# Reading a nanobody's interface with a RelE/StbE toxin

The surface this nanobody covers is built from two helices and a strand near the start of the target chain, and it mixes hydrophobic side chains with polar and charged ones. The target is a bacterial mRNA interferase of the RelE/StbE family, the toxin of a type II toxin-antitoxin system. Every structure and binding effect described here is computed, and none has been measured.

Target sequence: MQARWLRKALRNLEQAHDYIAKDDPEAAIRTALKIQVAVEQLVQFPLMGRVGRVKGTRELVIANTPYFVVYRLKDNTVEILRVLHTSRRYPD

Starting nanobody: QVQLVESGGGLVQPRGSLRLSCAASGFISSIFLISWYRQAPGKEREMVSTIIISSGGTNYSDSVKGRFTISRDNAKNTVYLHMNSLKPEDTAVYYCNAVGEDDSPWGQGTQVTVSS

Predicted complex (target, then binder):
Amino acid sequence: MQARWLRKALRNLEQAHDYIAKDDPEAAIRTALKIQVAVEQLVQFPLMGRVGRVKGTRELVIANTPYFVVYRLKDNTVEILRVLHTSRRYPD
Amino acid sequence: QVQLVESGGGLVQPRGSLRLSCAASGFISSIFLISWYRQAPGKEREMVSTIIISSGGTNYSDSVKGRFTISRDNAKNTVYLHMNSLKPEDTAVYYCNAVGEDDSPWGQGTQVTVSS
Repeated sequence: MQARWLRKALRNLEQAHDYIAKDDPEAAIRTALKIQVAVEQLVQFPLMGRVGRVKGTRELVIANTPYFVVYRLKDNTVEILRVLHTSRRYPD
Repeated sequence: QVQLVESGGGLVQPRGSLRLSCAASGFISSIFLISWYRQAPGKEREMVSTIIISSGGTNYSDSVKGRFTISRDNAKNTVYLHMNSLKPEDTAVYYCNAVGEDDSPWGQGTQVTVSS
């Protein structure tokens, strides 16, 4: 099993990092790393997230952050679709 | 595609130093961050250090903080791990990994052995 960051998800991660970095550059890096580490855990345990709100997706809340990851399992790959703040409307 | 190649591993005495290289090639403009991980026999792979490519911001695990330094050379598309004050506990295969668009490659790894 391998991970693949789709364009939207990578942009989500970059935007989350950059938003935090305006005030706290060290916290920004730590948050990005918590998300990346959680994605590596999904590679080992692809079903650890819950069934997602959008058909065919799953969701994983990232511990100690206000973010969750939307992903799907395809062709022995964990495809990362979105990285969203828990306060954001989704799937709107 | 992005490809990563590690080099610079070897056998070193305690308190010695090494510099590992992670050379990136291919579609490198899509890379957001590069991390060094290590894996000792019978242990889980653990994060060692990370650099955010655009800002140069860095992070270190507690076990290496103060002894290791991550840096990059944009002209060579290479990330370095400068390892100082090496201990037998640092013995592992060291891997670099990139987080980027459509590709999150791992290198093949480079062995670091610190003699006891």

Residues are numbered sequentially along each chain, not by an antibody convention. All mutations are in the binder, and each mutant is made from and compared with the template, meaning the best design so far.

## CDR3 at the target's strand, CDR2 at its helices

The first mutant changes aspartate 102 to tryptophan. This CDR3 aspartate rests against the target's Arg4 and forms a backbone-to-backbone hydrogen bond with its Trp5. Upon mutation, the complex is predicted to form about as readily, and the template stays. The tryptophan keeps both contacts, which suggests that the backbone matters more than the side chain in this setting.

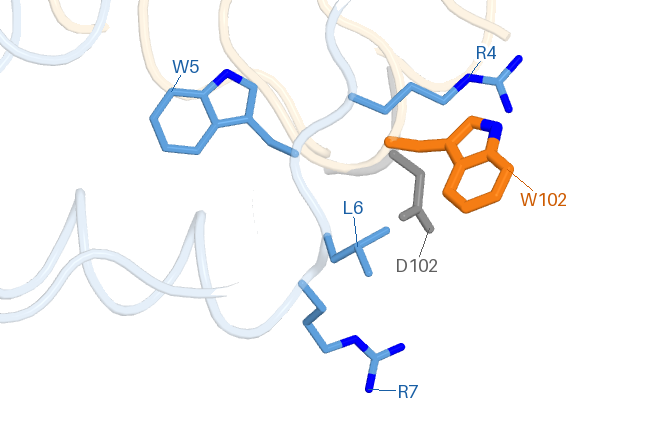
Aspartate 102 to tryptophan beside target Arg4, Trp5, Leu6 and Arg7, with the old side chain gray, the new one orange and the target's residues blue. The close-ups each come from a single predicted structure, whose polar contacts are dashed; the discussion ignores those that don't recur across predictions.

Next, glycine 100 to alanine comes with aspartate 102 to asparagine. The glycine only grazes target Trp5 and Leu10, while the aspartate lies against Arg4 and bonds to Trp5. With both in place, the binder is predicted to outbind the template and so replaces it. Ala100 still only grazes the target, Asn102 keeps the backbone bond but leaves Arg4, and the binder's Ser104 now meets target Ala3. Alanine may steady the loop, but neither mutation can be credited alone.

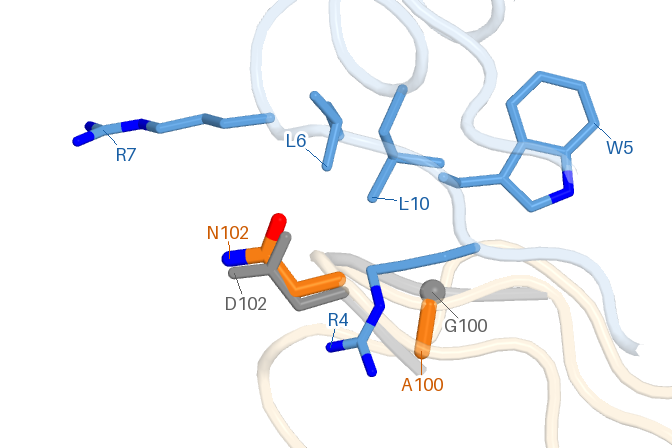
Glycine 100 to alanine and aspartate 102 to asparagine, with target Arg4, Trp5, Arg7 and Leu10.

In CDR2, isoleucine 52 to leucine alters a side chain that sits against target His17 and Ile29. Following this mutation, predicted binding is reduced, and the template is kept. Leucine touches the same residues, so the contacts do not explain the loss. Isoleucine's branch near the backbone may simply fit better.

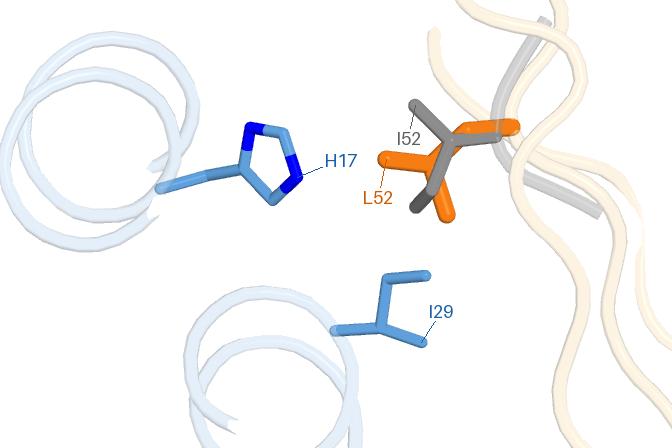
Isoleucine 52 to leucine, with target His17 and Ile29.

Serine 104 to asparagine concerns the CDR3 residue that lies against target Ala3. The complex is expected to form more readily, and Asn104 is carried forward. It keeps Ala3 and also reaches target Trp5, both touching it and hydrogen bonding to it, while the binder's Asn102 settles against Arg4. The longer polar side chain probably spans a gap that serine cannot.

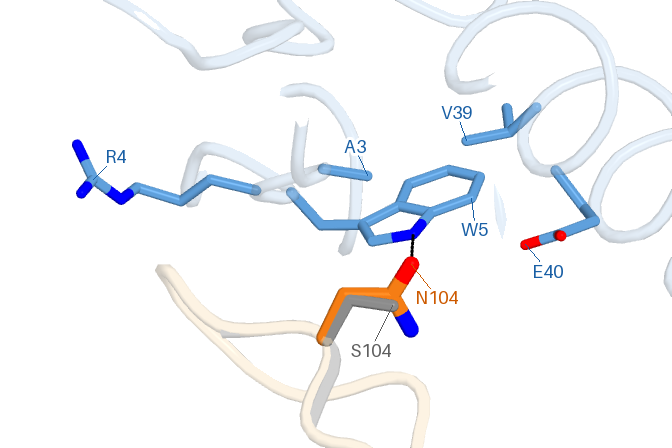
Serine 104 to asparagine, with target Ala3, Trp5, Val39 and Glu40.

Asparagine 59 to serine is paired with asparagine 102 to threonine. Asn59 covers Ile29 and Leu33 on a target helix, and Asn102 engages Arg4 and Trp5. In the model this binder falls far short of the template and is dropped. Ser59 hardly reaches the helix, and Thr102 loses the backbone bond, only brushing Ala3 and Arg4. The binder's Asp103 gains a salt bridge to Arg4, but its Phe32, Met47 and Asn104 lose contact with target Leu10, Leu33 and Ala3, respectively. The interface seems to loosen broadly, and either mutation could be responsible.

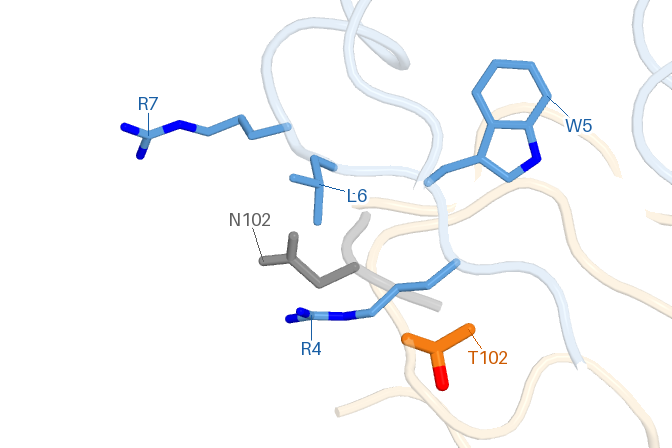
Asparagine 102 to threonine, with target Arg4, Trp5, Leu6 and Arg7.

Another mutant combines valine 99 to aspartate with asparagine 102 to aspartate. Val99 nestles against target Trp5 and Gln36, and Asn102 holds its place at Arg4 and Trp5. Computed binding is greatly reduced, so the template stands. Asp99 keeps only Trp5, and the hydrogen bonds from binder Asn97 to Gln36 and from Asn104 to Trp5 disappear. Asp102 keeps its backbone bond and meets Leu6 and Arg7, hydrogen bonding to the latter's backbone, while binder Arg45 forms a salt bridge with Glu40. Burying a charge at 99 is a plausible cost, since the starting design already has Asp102, but it is not tested alone.

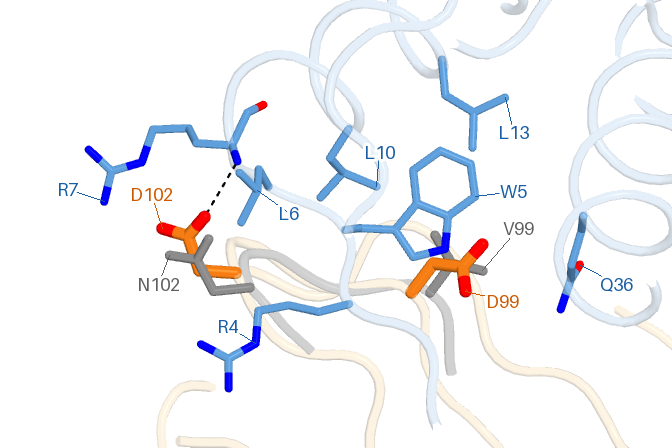
Valine 99 to aspartate and asparagine 102 to aspartate, with target Arg4, Trp5, Arg7 and Gln36.

Glycine 57 to serine adds a small side chain where CDR2 just skims target Ile29. The complex is predicted to form about as readily, and the template keeps its glycine. Serine is equally marginal there, apparently too far out on the rim to matter.

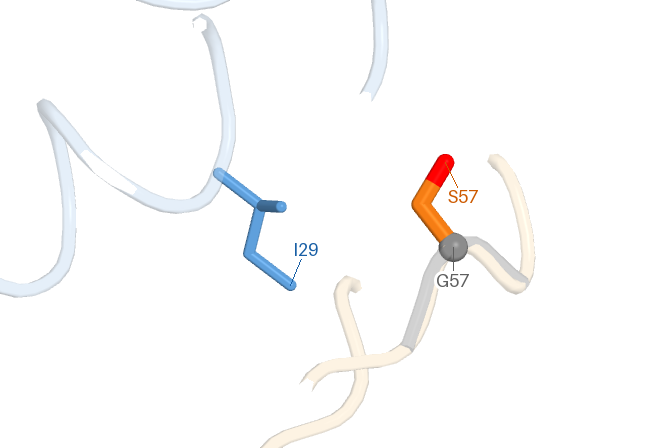
Glycine 57 to serine, with target Ile29.

Asparagine 102 to arginine again changes the residue that lies against target Arg4 and pairs with the backbone of Trp5. With arginine in place, the binder is predicted to underperform the template badly and is set aside. The backbone bond survives, but the new positive charge sits close to Arg4, making repulsion the likely cause.

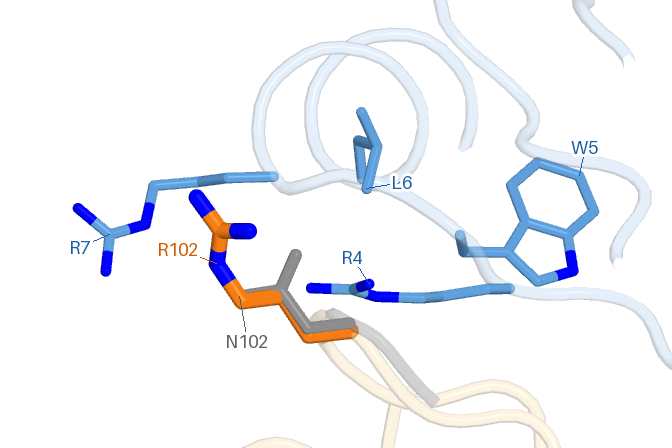
Asparagine 102 to arginine, with target Arg4, Trp5, Leu6 and Arg7.

## CDR1 near the target's Gln36

Leucine 33 to glutamine changes a CDR1 residue that makes only glancing contact with target Gln36. Modelled binding is sharply reduced, and the mutation is not kept. The glutamine hydrogen bonds to Gln36, while the binder's Asn102 slips off Arg4. A polar group entering an interface must shed water, and this bond may not repay that cost.

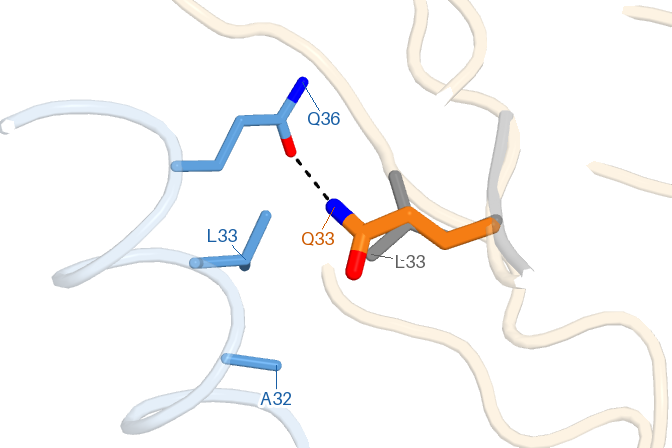
Binder leucine 33 to glutamine, with target Ala32, Leu33 and Gln36.

Leucine 33 to phenylalanine starts from the same glancing contact with Gln36. The complex is predicted to form more readily, and this mutant becomes the template. The ring lies across target Ala32, Leu33 and Gln36, probably filling a largely nonpolar space that leucine leaves open and glutamine suits poorly. Hydrogen bonds rearrange too: the binder's Asn104 switches from Trp5 to Gln36, and its Tyr37 lets go of Gln36. In this template, Tyr37 touches and hydrogen bonds to target Glu40, and binder Asp103 pairs with the backbone of Trp5.

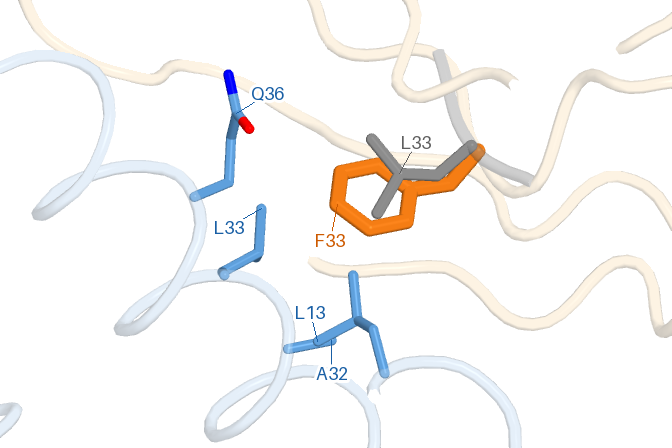
Binder leucine 33 to phenylalanine, with target Leu13, Ala32, Leu33 and Gln36.

## CDR3 along the target's Arg4 to Arg7

Glutamate 101 to asparagine replaces a residue that lies along target Arg7 and forms a salt bridge with it. The binder is expected to trail far behind the template, which is retained. Asparagine still touches Arg7 but, being neutral, cannot form the salt bridge. That charge pair is probably what the position contributes.

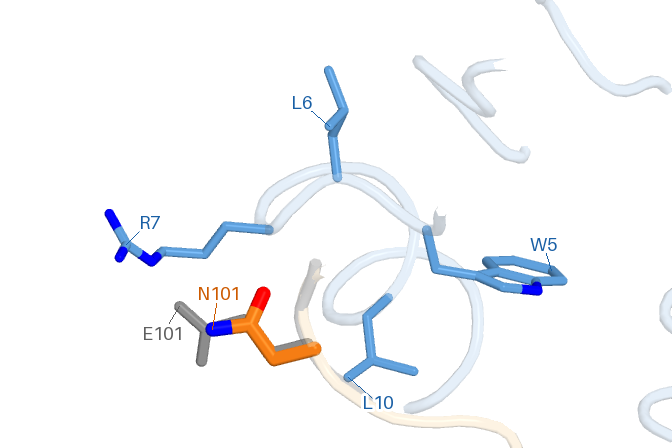
Glutamate 101 to asparagine, with target Trp5, Leu6, Arg7 and Leu10.

Glutamate 101 to glutamine is then combined with asparagine 102 to tryptophan. Glu101 supplies the Arg7 salt bridge, and Asn102 now contributes just its backbone bond to Trp5. Predicted binding is much reduced, and neither mutation is kept. Gln101 touches Arg7 without a salt bridge, and Trp102 keeps the backbone bond while spreading over Arg4 and Leu6. Binder Asn104 gains a hydrogen bond to Glu40, but Tyr37 leaves Glu40 and Asp103 loses its bond to Trp5. Both the lost charge and the added bulk could contribute.

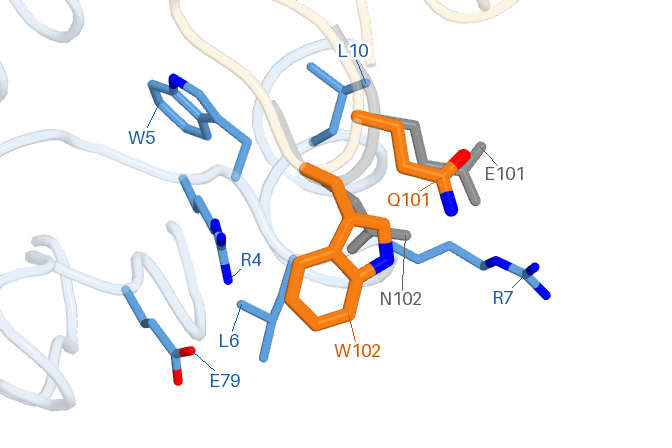
Glutamate 101 to glutamine and asparagine 102 to tryptophan, with target Arg4, Trp5, Leu6 and Arg7.

Asparagine 102 to tyrosine puts another ring on the residue whose backbone pairs with target Trp5. The complex is predicted to form less readily, so asparagine stays. Tyrosine keeps that bond and touches target Leu6, but the neighboring Asp103 loses its own bond to Trp5. The ring may nudge this template's loop out of line with the strand.

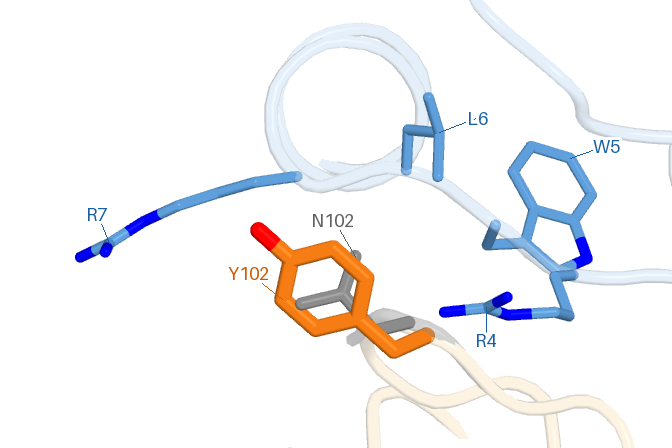
Asparagine 102 to tyrosine, with target Arg4, Trp5, Leu6 and Arg7.

## The helical face and the flanking strand

Phenylalanine 32 to tyrosine adds a hydroxyl to the CDR1 ring seated among target Leu10, Leu13, Glu14 and His17. In the prediction this binder greatly underperforms the template and is discarded. Tyr32 loses His17, and the binder's Phe33, Ile52 and Tyr37 give up contacts with target Leu33, Ile29 and Glu40, respectively, though its Ser35 gains a hydrogen bond to Gln36. The site seems to lack room for the hydroxyl, so the whole binder may shift.

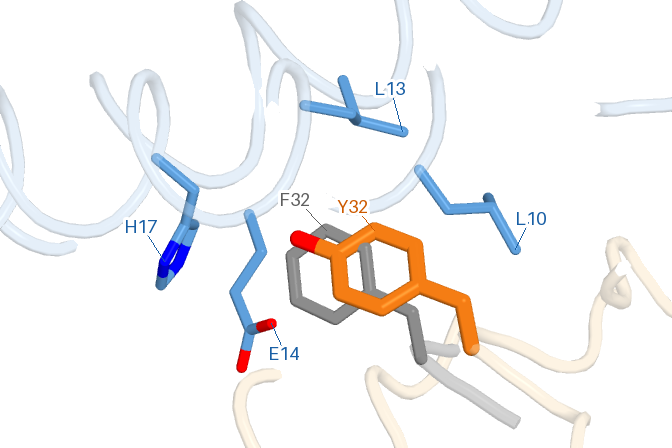
Phenylalanine 32 to tyrosine, with target Leu10, Leu13, Glu14 and His17.

Isoleucine 52 to leucine returns on the current template, where the isoleucine touches only target Ile29. Computed binding drops steeply, and isoleucine stays. Leucine reaches both His17 and Ile29, yet binder Tyr37 loses Glu40 and Asp103 loses its bond to Trp5. Side-chain shape here may influence how the rest of the binder sits.

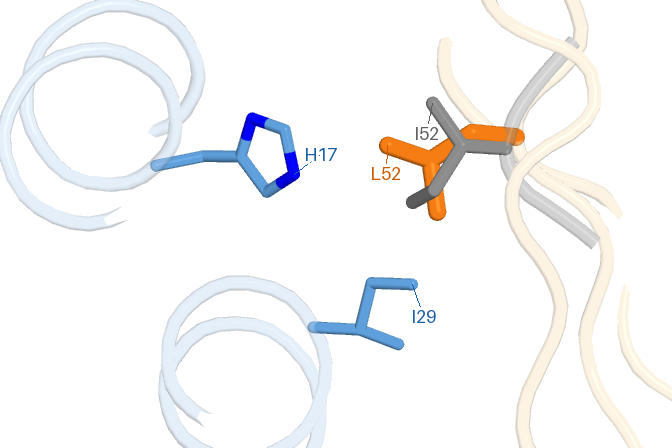
Isoleucine 52 to leucine on the current template, with target His17 and Ile29.

Phenylalanine 32 to isoleucine comes with asparagine 97 to histidine. Phe32 covers the target helix from Leu10 to His17, and Asn97 hydrogen bonds to Gln36. The complex is predicted to form far less readily, and the template is unchanged. The model cannot place this binder reliably, so there are no new contacts to interpret and no way to apportion the loss.

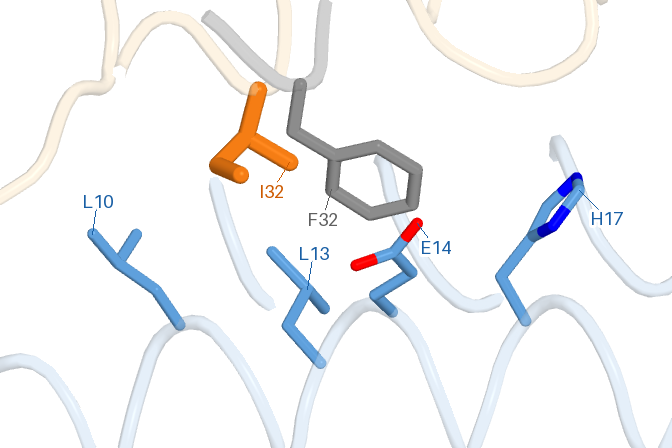
Phenylalanine 32 to isoleucine, with target Leu10, Leu13, Glu14 and His17.

Asparagine 102 to tryptophan is now made alone, at the backbone pairing with target Trp5. The binder is expected to fall well below the template and is not kept. Trp102 retains the bond and contacts Arg4 and Leu6, but binder Asp103 loses Trp5 and Tyr37 loses Glu40. Since tryptophan makes little difference in the starting design, its cost seems to depend on context, perhaps because it disturbs contacts that the starting design lacks.

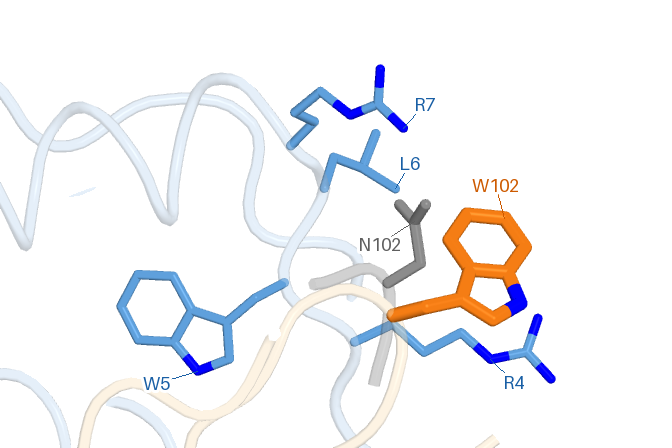
Asparagine 102 to tryptophan, with target Arg4, Trp5, Leu6 and Arg7.

Glycine 57 to valine is paired with alanine 100 to arginine. Gly57 skims target Ile29, and Ala100 grazes Trp5 and Leu10. Predicted binding is greatly reduced, and the template holds. Val57 only brushes Pro25 and Ile29, and Arg100 gains no firm contact, while binder Tyr37 and Asp103 again lose Glu40 and Trp5. Extra bulk at either position, or the added charge, may be the cause.

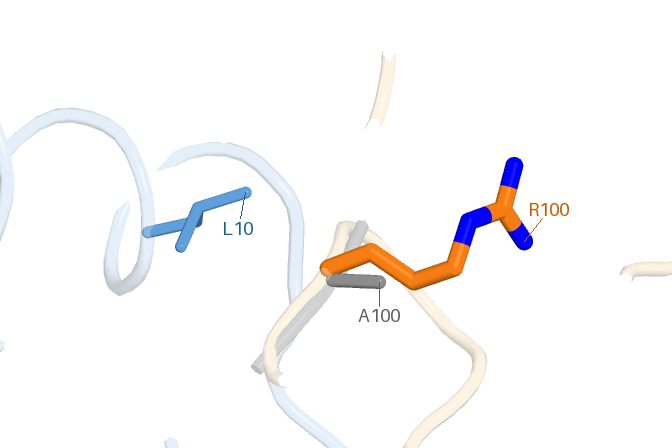
Alanine 100 to arginine, with target Leu10.

## The whole interface

The best design carries leucine 33 to phenylalanine, glycine 100 to alanine, aspartate 102 to asparagine and serine 104 to asparagine. It is predicted to bind far better than the starting nanobody, with a confidently modelled interface.

Final nanobody: QVQLVESGGGLVQPRGSLRLSCAASGFISSIFFISWYRQAPGKEREMVSTIIISSGGTNYSDSVKGRFTISRDNAKNTVYLHMNSLKPEDTAVYYCNAVAENDNPWGQGTQVTVSS

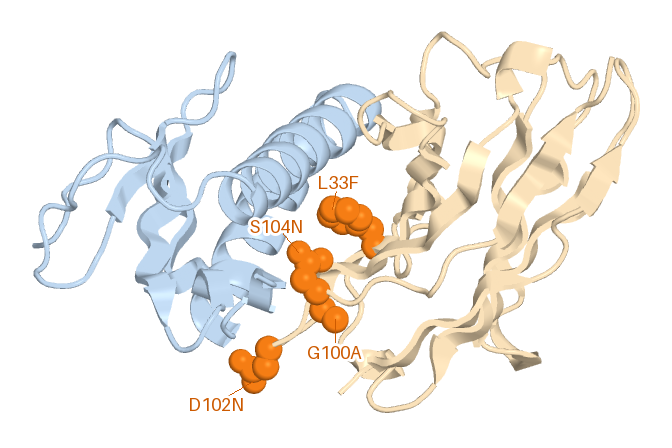
The final complex, with the target pale blue, the binder pale orange and the side chains that differ from the start as orange spheres.

On the target's helices, the predictions favor closely fitted nonpolar side chains: binder Phe32 against Leu10, Leu13, Glu14 and His17, Phe33 against Ala32, Leu33 and Gln36, and Ile52 against Ile29. The binder's Met47, Thr50 and Asn59 also cover target Leu33, its Asn97 bonds to Gln36, and its Tyr37 and Trp106 meet Glu40, although none is varied alone.

Along the target's strand and the adjoining Arg7, they favor a negative charge at binder position 101, a compact residue such as asparagine at 102, and asparagine at 104 to reach Ala3, Trp5 and Gln36. The best design also keeps valine at 99 against Trp5, small residues at 57 and 100, and the backbones of 102 and 103 paired with Trp5.

The predictions disfavor tyrosine at 32, glutamine at 33, leucine at 52, a neutral residue at 101 and, in the improved loop, a positive charge or large ring at 102. A new contact is a poor bargain when it costs those already holding the binder in place.